# Side-chain chemistry at a nanobody interface with a MoaD/ThiS family protein

How does a binder hold a site where prolines, aromatic rings and a methionine sit among charged side chains and stretches of loop? It has to cover the greasy parts while leaving the polar groups with either water or a partner. That was the problem posed by our target, a MoaD/ThiS family protein from Chloroflexota.

The target sequence: MATVRIPSPLRRYTNGQSKVESSGASVNEIIESLEAQYPGVKARLCDDSGQIKRYVNVFVNDEEIRTLQGGDTPVGDKDEVSIIPAMAGGQS

The starting nanobody: EVQVVESGGGLVQPGGSLRLSCAASGFTFSFSSVIIGWYRQAPGNQHERVAIIDEDGLTIYPDSVKGRFTISRDNAKNTGYLQMNSLKSEDTAVYYCATMNADAPLDGVDYWGQGTQVTVSS

A model of the two together, with the target as the first chain:
């Protein structure tokens, strides 16, 4: 299983945990397995079509998945998946 | 009102070092809850994220700066830092500090400074 780092706003869904284990061969599968373990978490990460929301960045290790295969990005058992709010979309 | 102000930019030779500061004020929440990111933009390019430090101290760096740049924070001073070592001409850009309340919803407002110029030239 991969380690998933949970951002503060979602920790109410993961019993306060900042790191949890999740199974899946891709980021999409990791998110589905998270939802199965922690109901309600997927709705905070994905829109109704199942796409990851634009204000959510997902990293596999240190690589942001939008520069890879997006939700289809492969995830191995030794990988770390980090979920972090996106900052680059805001106006300044 | 929230203000974010970068400082510490300048002209340096290749191989040199700079330390950028990100002074923040006017938050209605503790700075310990702030996620800090450093971004840079060269002419003709989009913003590139060069470092993030979250409220738990998790740091993320792209390969282009990993090992050379270090993000840190001093919550007592409401300040973030970016230590830039072994600077290359490719690091020339305007560097922006971005901040966000980690305890807000994921679509919360982020606050950016106006940027500080870093120029690496011989």

Every structure here was predicted, and every effect rests on a model's computed assessment of the interface, not on a measurement. Each variant was made from the best design so far, and numbering runs sequentially along each chain, with no antibody scheme applied.

1. We begin with Ile35→Tyr in the nanobody's CDR1, where isoleucine rested against the target's Pro85 and Met87. This was predicted to diminish binding sharply. The complex could no longer be modelled with confidence, perhaps because the ring needed more room than was available.

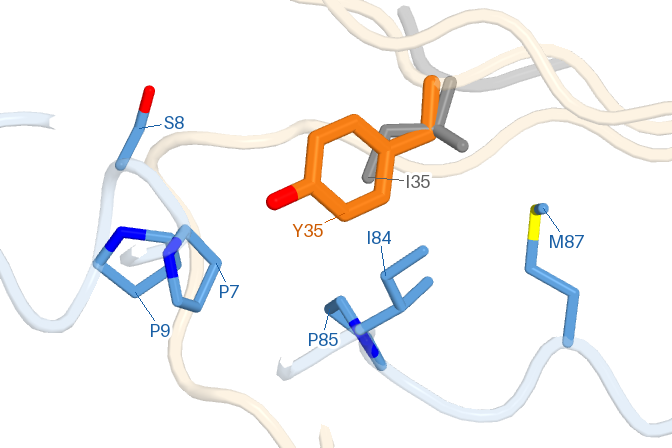
Ile35→Tyr, with the old side chain in gray, the new one in orange, and target residues, including Pro85 and Met87, in blue. Here and below, any dashes link polar atoms that lie close in one sampled model; the discussion ignores those that don't recur across predictions.

2. In CDR2, Ile60→Met replaced a side chain lying against the target's Phe59 and Ile84. Predicted binding diminished, and no reliable pose emerged. A branched, fairly rigid side chain may suit that patch better than a flexible one.

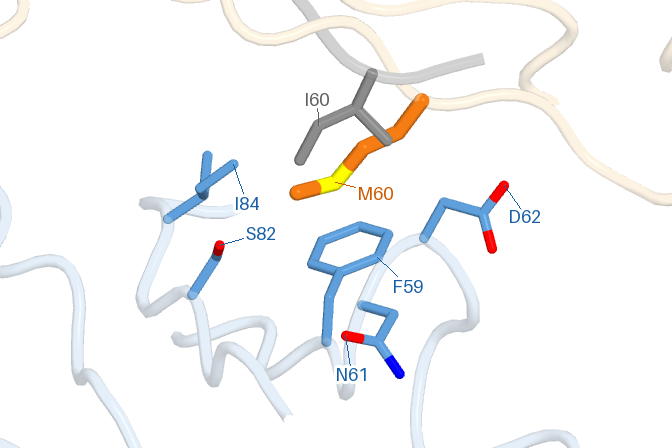
Ile60→Met beside target residues including Phe59, Asp62 and Ile84.

3. Next door, Tyr61→Arg changed a residue that only grazed the target's Asp62. The substitution was predicted to diminish binding. With the nanobody's placement uncertain, and so little contact to begin with, the contacts offered no explanation.

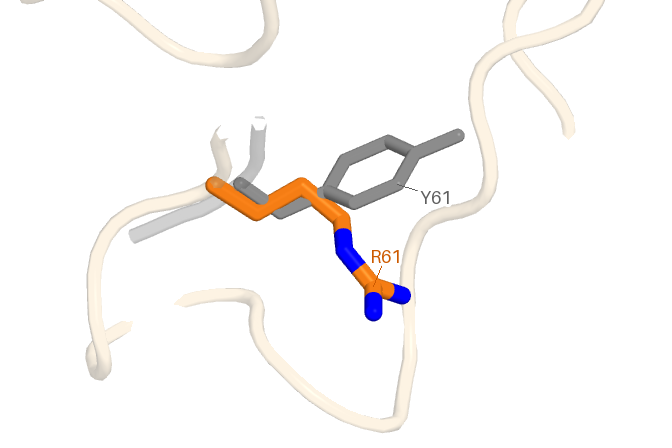
Tyr61→Arg, with no target residue near enough to be drawn.

4. Asp56→Leu, also in CDR2, replaced an aspartate that formed a salt bridge with the target's Arg11. It was predicted to boost binding and was carried forward. Leucine only brushed the target's Arg11 and Ser18. Elsewhere, binder Asp110 gained contact with target Ala88, while binder Glu55 lost its hydrogen bond to target Ser8 and binder Trp112 lost its packing against target Met87. These shifts gave no clear reason for the gain, though the aspartate may have been dispensable because Glu55 also paired with Arg11.

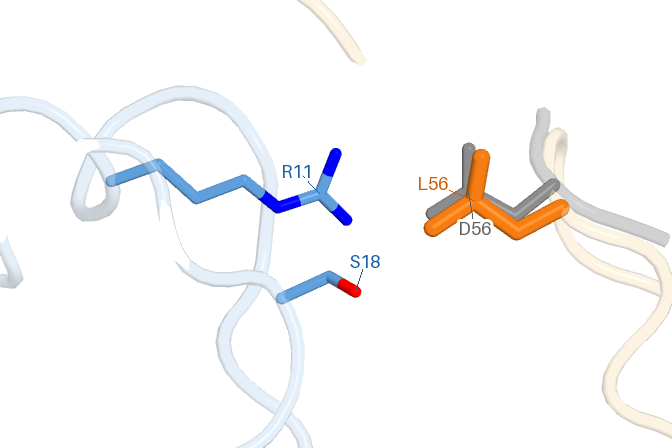
Asp56→Leu with the target's Arg11 and Ser18.

5. In CDR3, Ala102→Ser added a hydroxyl to a residue in faint contact with the target's Ser8 and Pro9. Predicted binding diminished greatly. The model found no convincing pose, and the earlier contacts did not explain so large an effect.

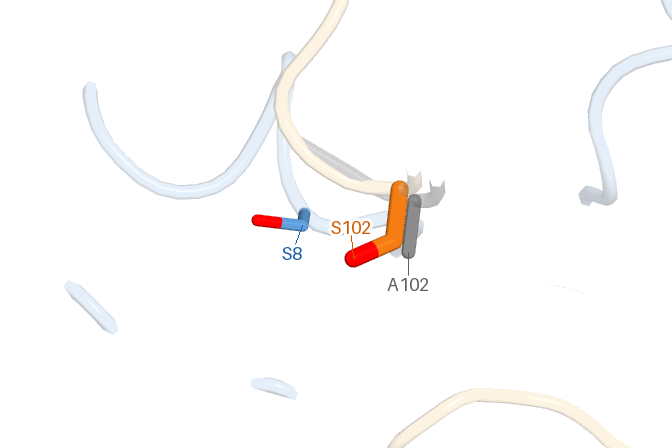
Ala102→Ser near the target's Ser8.

6. Leu58→Glu put an acid where a CDR2 leucine had lain against the target's Arg5. This was predicted to diminish binding severely. You might have expected a salt bridge, but there was no dependable pose to support one. Arginine also offers surface for packing, which leucine may have used better.

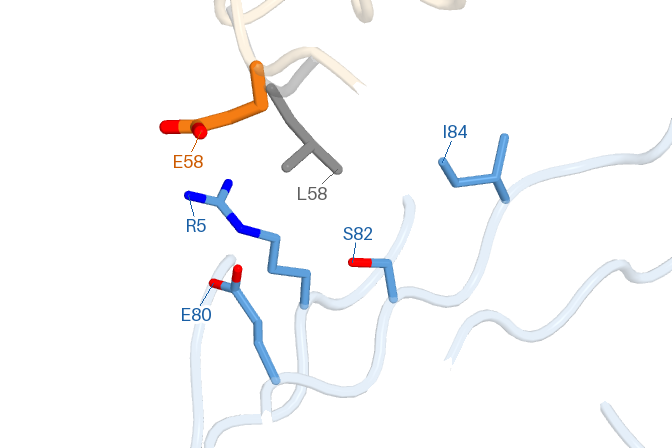
Leu58→Glu laid onto the earlier design's pose, with the target's Arg5, Glu80, Ser82 and Ile84.

7. Leu106→Ile rearranged a CDR3 side chain that touched the target's Pro7, Pro9, Leu10, Tyr55, Val56 and Pro85. Binding was predicted to diminish steeply, and the docking became uncertain. Since these amino acids are isomers, the likely issue was shape: branching nearer the backbone may have spoiled the fit in this hydrophobic pocket.

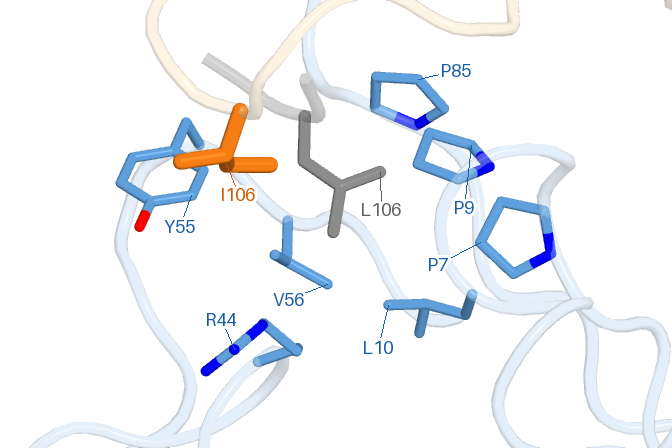
Leu106→Ile laid onto the earlier design's pose, among target residues including Pro7, Pro9, Leu10, Tyr55 and Pro85.

8. Met100→Lys introduced a charge in CDR3, where methionine had leaned on the target's Pro85 and Met87. The substitution was predicted to boost binding, and it joined Leu56 in the best design so far. Lysine kept both contacts and added a hydrogen bond to the backbone of target Ala86, although binder Leu106 lost contact with target Val56. Its long hydrocarbon stem probably stood in for methionine, while its polar tip suited the nearby backbone.

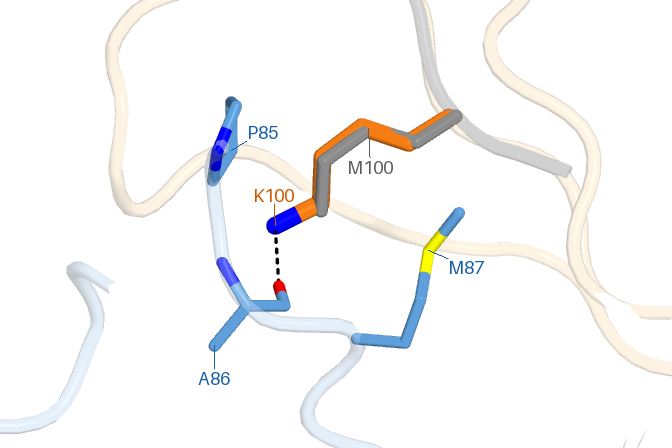
Met100→Lys with the target's Pro85, Ala86 and Met87.

9. Further along CDR3 came Asp110→Tyr. The aspartate had touched the target's Met87 and Ala88 and hydrogen-bonded to the Ala88 backbone. A large boost in binding was predicted, and tyrosine was kept. It touched the same two residues but bonded to the backbone of target Gly89. Binder Trp112 gained a hydrogen bond to the backbone of target Met87, and the backbone of binder Tyr61 gained one to target Asp62, while binder Lys100 lost its bond to target Ala86. The larger ring may have helped seat the target's C-terminal tail against the nanobody.

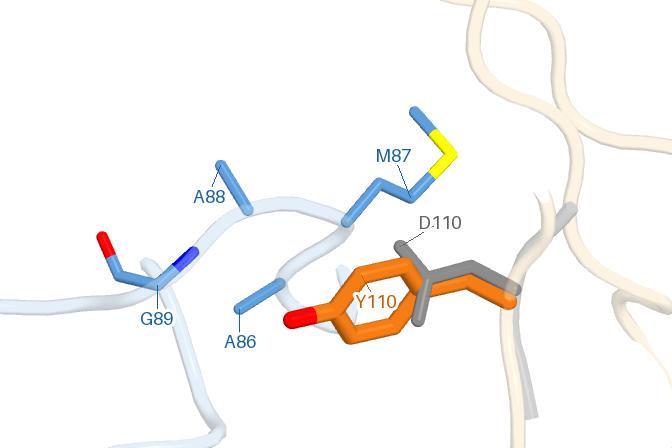
Asp110→Tyr alongside the target's Ala86, Met87, Ala88 and Gly89.

10. Tyr61→Gly removed the side chain from a residue whose backbone now bonded to the target's Asp62. The prediction was for diminished binding. That bond survived, and binder Ile52 gained contact with target Met87, but binder Lys66 no longer nestled against Asp62. Since arginine had also fared worse here, the tyrosine ring may have supported the nanobody's own local structure.

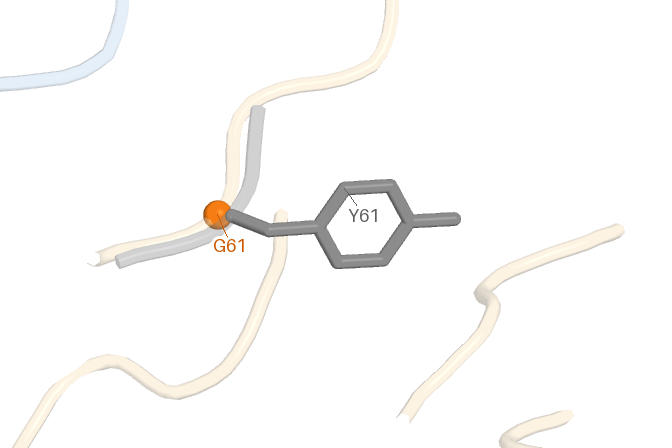
Tyr61→Gly, with no target residue within drawing distance.

11. Lys100→Phe placed a ring where lysine ran alongside the target's Pro85 and Met87. It was predicted to diminish binding greatly and gave no trustworthy pose. Methionine and lysine had both been accommodated, which suggested a space suited to a slender, flexible chain.

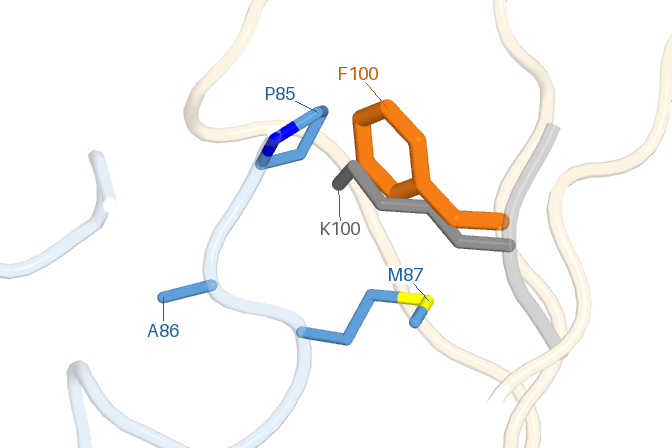
Lys100→Phe with the target's Pro85, Ala86 and Met87.

12. Asp103→Ile changed a CDR3 residue that hydrogen-bonded to the target's Ser8. Modelled binding diminished. Isoleucine made only glancing contact with the target's Ser8 and Pro9, and the missing hydrogen bond was the probable cost.

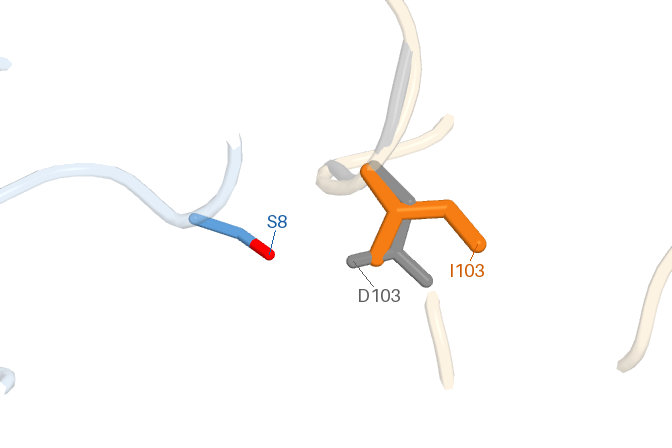
Asp103→Ile near the target's Ser8.

13. Asp103→His exchanged that same partner of target Ser8 for an imidazole. Predicted binding was essentially unchanged, so aspartate stayed. Histidine both hydrogen-bonded to Ser8 and rested against it. Taken with the isoleucine result, this suggested that the bond mattered more than the negative charge.

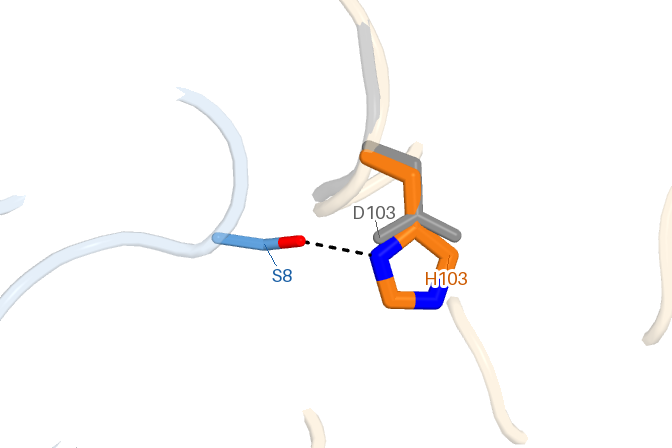
Asp103→His near the target's Ser8.

14. Lys100→Ser shortened the side chain that met the target's Pro85 and Met87. This was predicted to diminish binding sharply, and the complex was left poorly defined. Serine was presumably too short to supply the packing that methionine and lysine had shared.

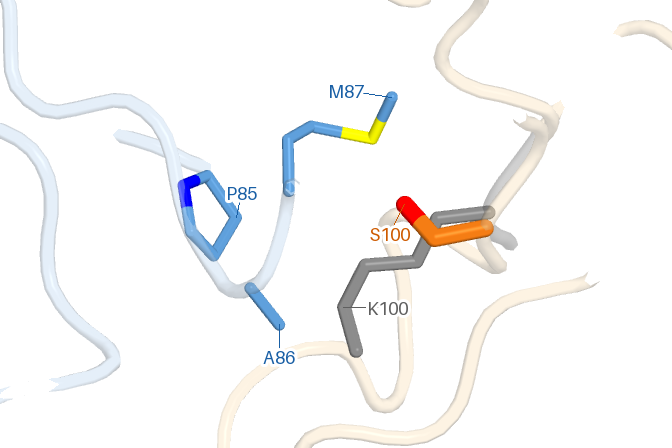
Lys100→Ser with the target's Pro85, Ala86 and Met87.

15. Back in CDR1, Ile35→Thr put a smaller, more polar side chain where isoleucine touched the target's Pro85 and Met87. Predicted binding diminished by a wide margin. Threonine still reached Met87 but lost Pro85. Together with the tyrosine variant, that pointed to a need for a medium-sized nonpolar residue.

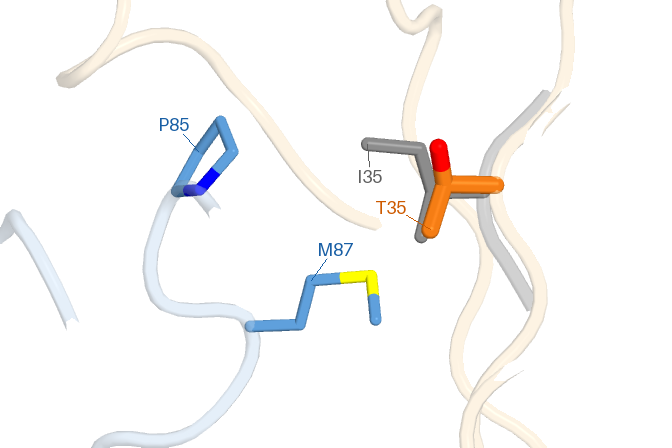
Ile35→Thr with the target's Pro85 and Met87.

16. Thr99→Ile altered a CDR3 residue that just skimmed the target's Met87. Binding was predicted to stay about level, and threonine was retained. Isoleucine made equally slight contact, so its extra hydrophobic surface apparently went unused.

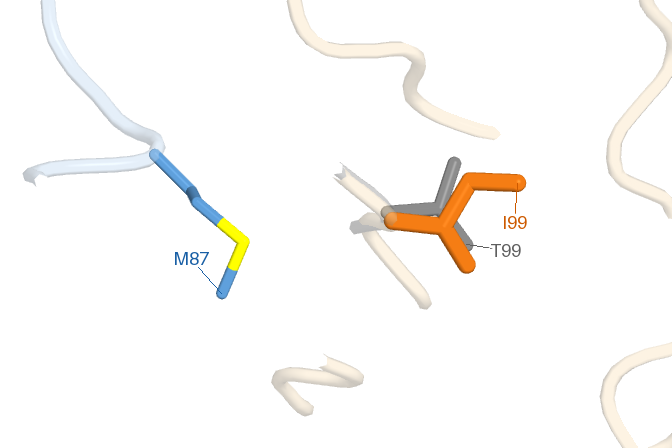
Thr99→Ile near the target's Met87.

17. Asp107→Ala took the carboxylate off a CDR3 residue lying against the target's Tyr55. There was no appreciable change in predicted binding, and aspartate remained. Alanine still met Tyr55, suggesting that this contact needed only the atoms near the backbone.

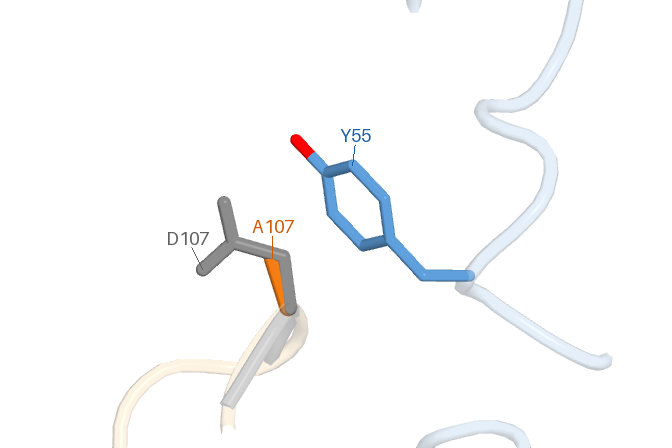
Asp107→Ala beside the target's Tyr55.

The best design overall carried Asp56→Leu, Met100→Lys and Asp110→Tyr. It was predicted to bind far better than the starting nanobody, and its interface was modelled with confidence.

Its sequence: EVQVVESGGGLVQPGGSLRLSCAASGFTFSFSSVIIGWYRQAPGNQHERVAIIDELGLTIYPDSVKGRFTISRDNAKNTGYLQMNSLKSEDTAVYYCATKNADAPLDGVYYWGQGTQVTVSS

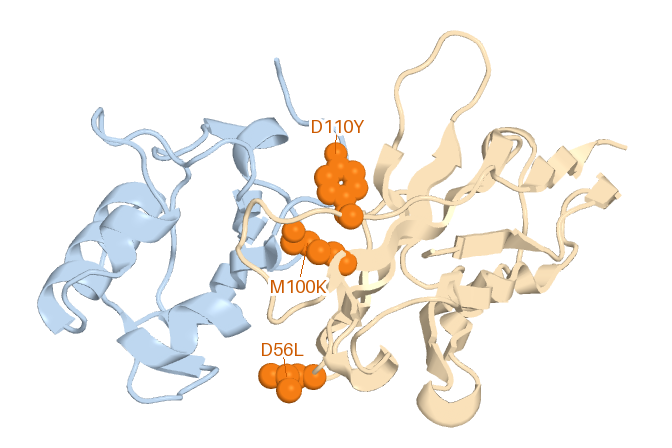
The whole final complex, with the target in pale blue, the binder in pale orange, and the side chains that differ from the start as orange spheres.

So what did this target want from a binder? The predictions favored closely fitted nonpolar side chains: the binder's Leu106 among the target's prolines, Leu10 and Tyr55; Ile35 against target Pro85 and Met87; Ile60 against target Phe59 and Ile84; and Leu58 along target Arg5. At the target's tail, they favored a long, unbranched residue at binder position 100, with lysine the best of those tried, and a tyrosine at 110 that combined packing with a hydrogen bond to the target's backbone. They also favored keeping binder Tyr61, and a hydrogen-bonding side chain at 103 facing target Ser8.

The substitutions to avoid, by these predictions, were rings or small polar residues at binder positions 35 and 100, altered branching at 60 and 106, an acid at 58, and serine at 102. Negative charge appeared unnecessary at 56, 103, 107 and 110, and a nearby target arginine was not reason enough to supply it.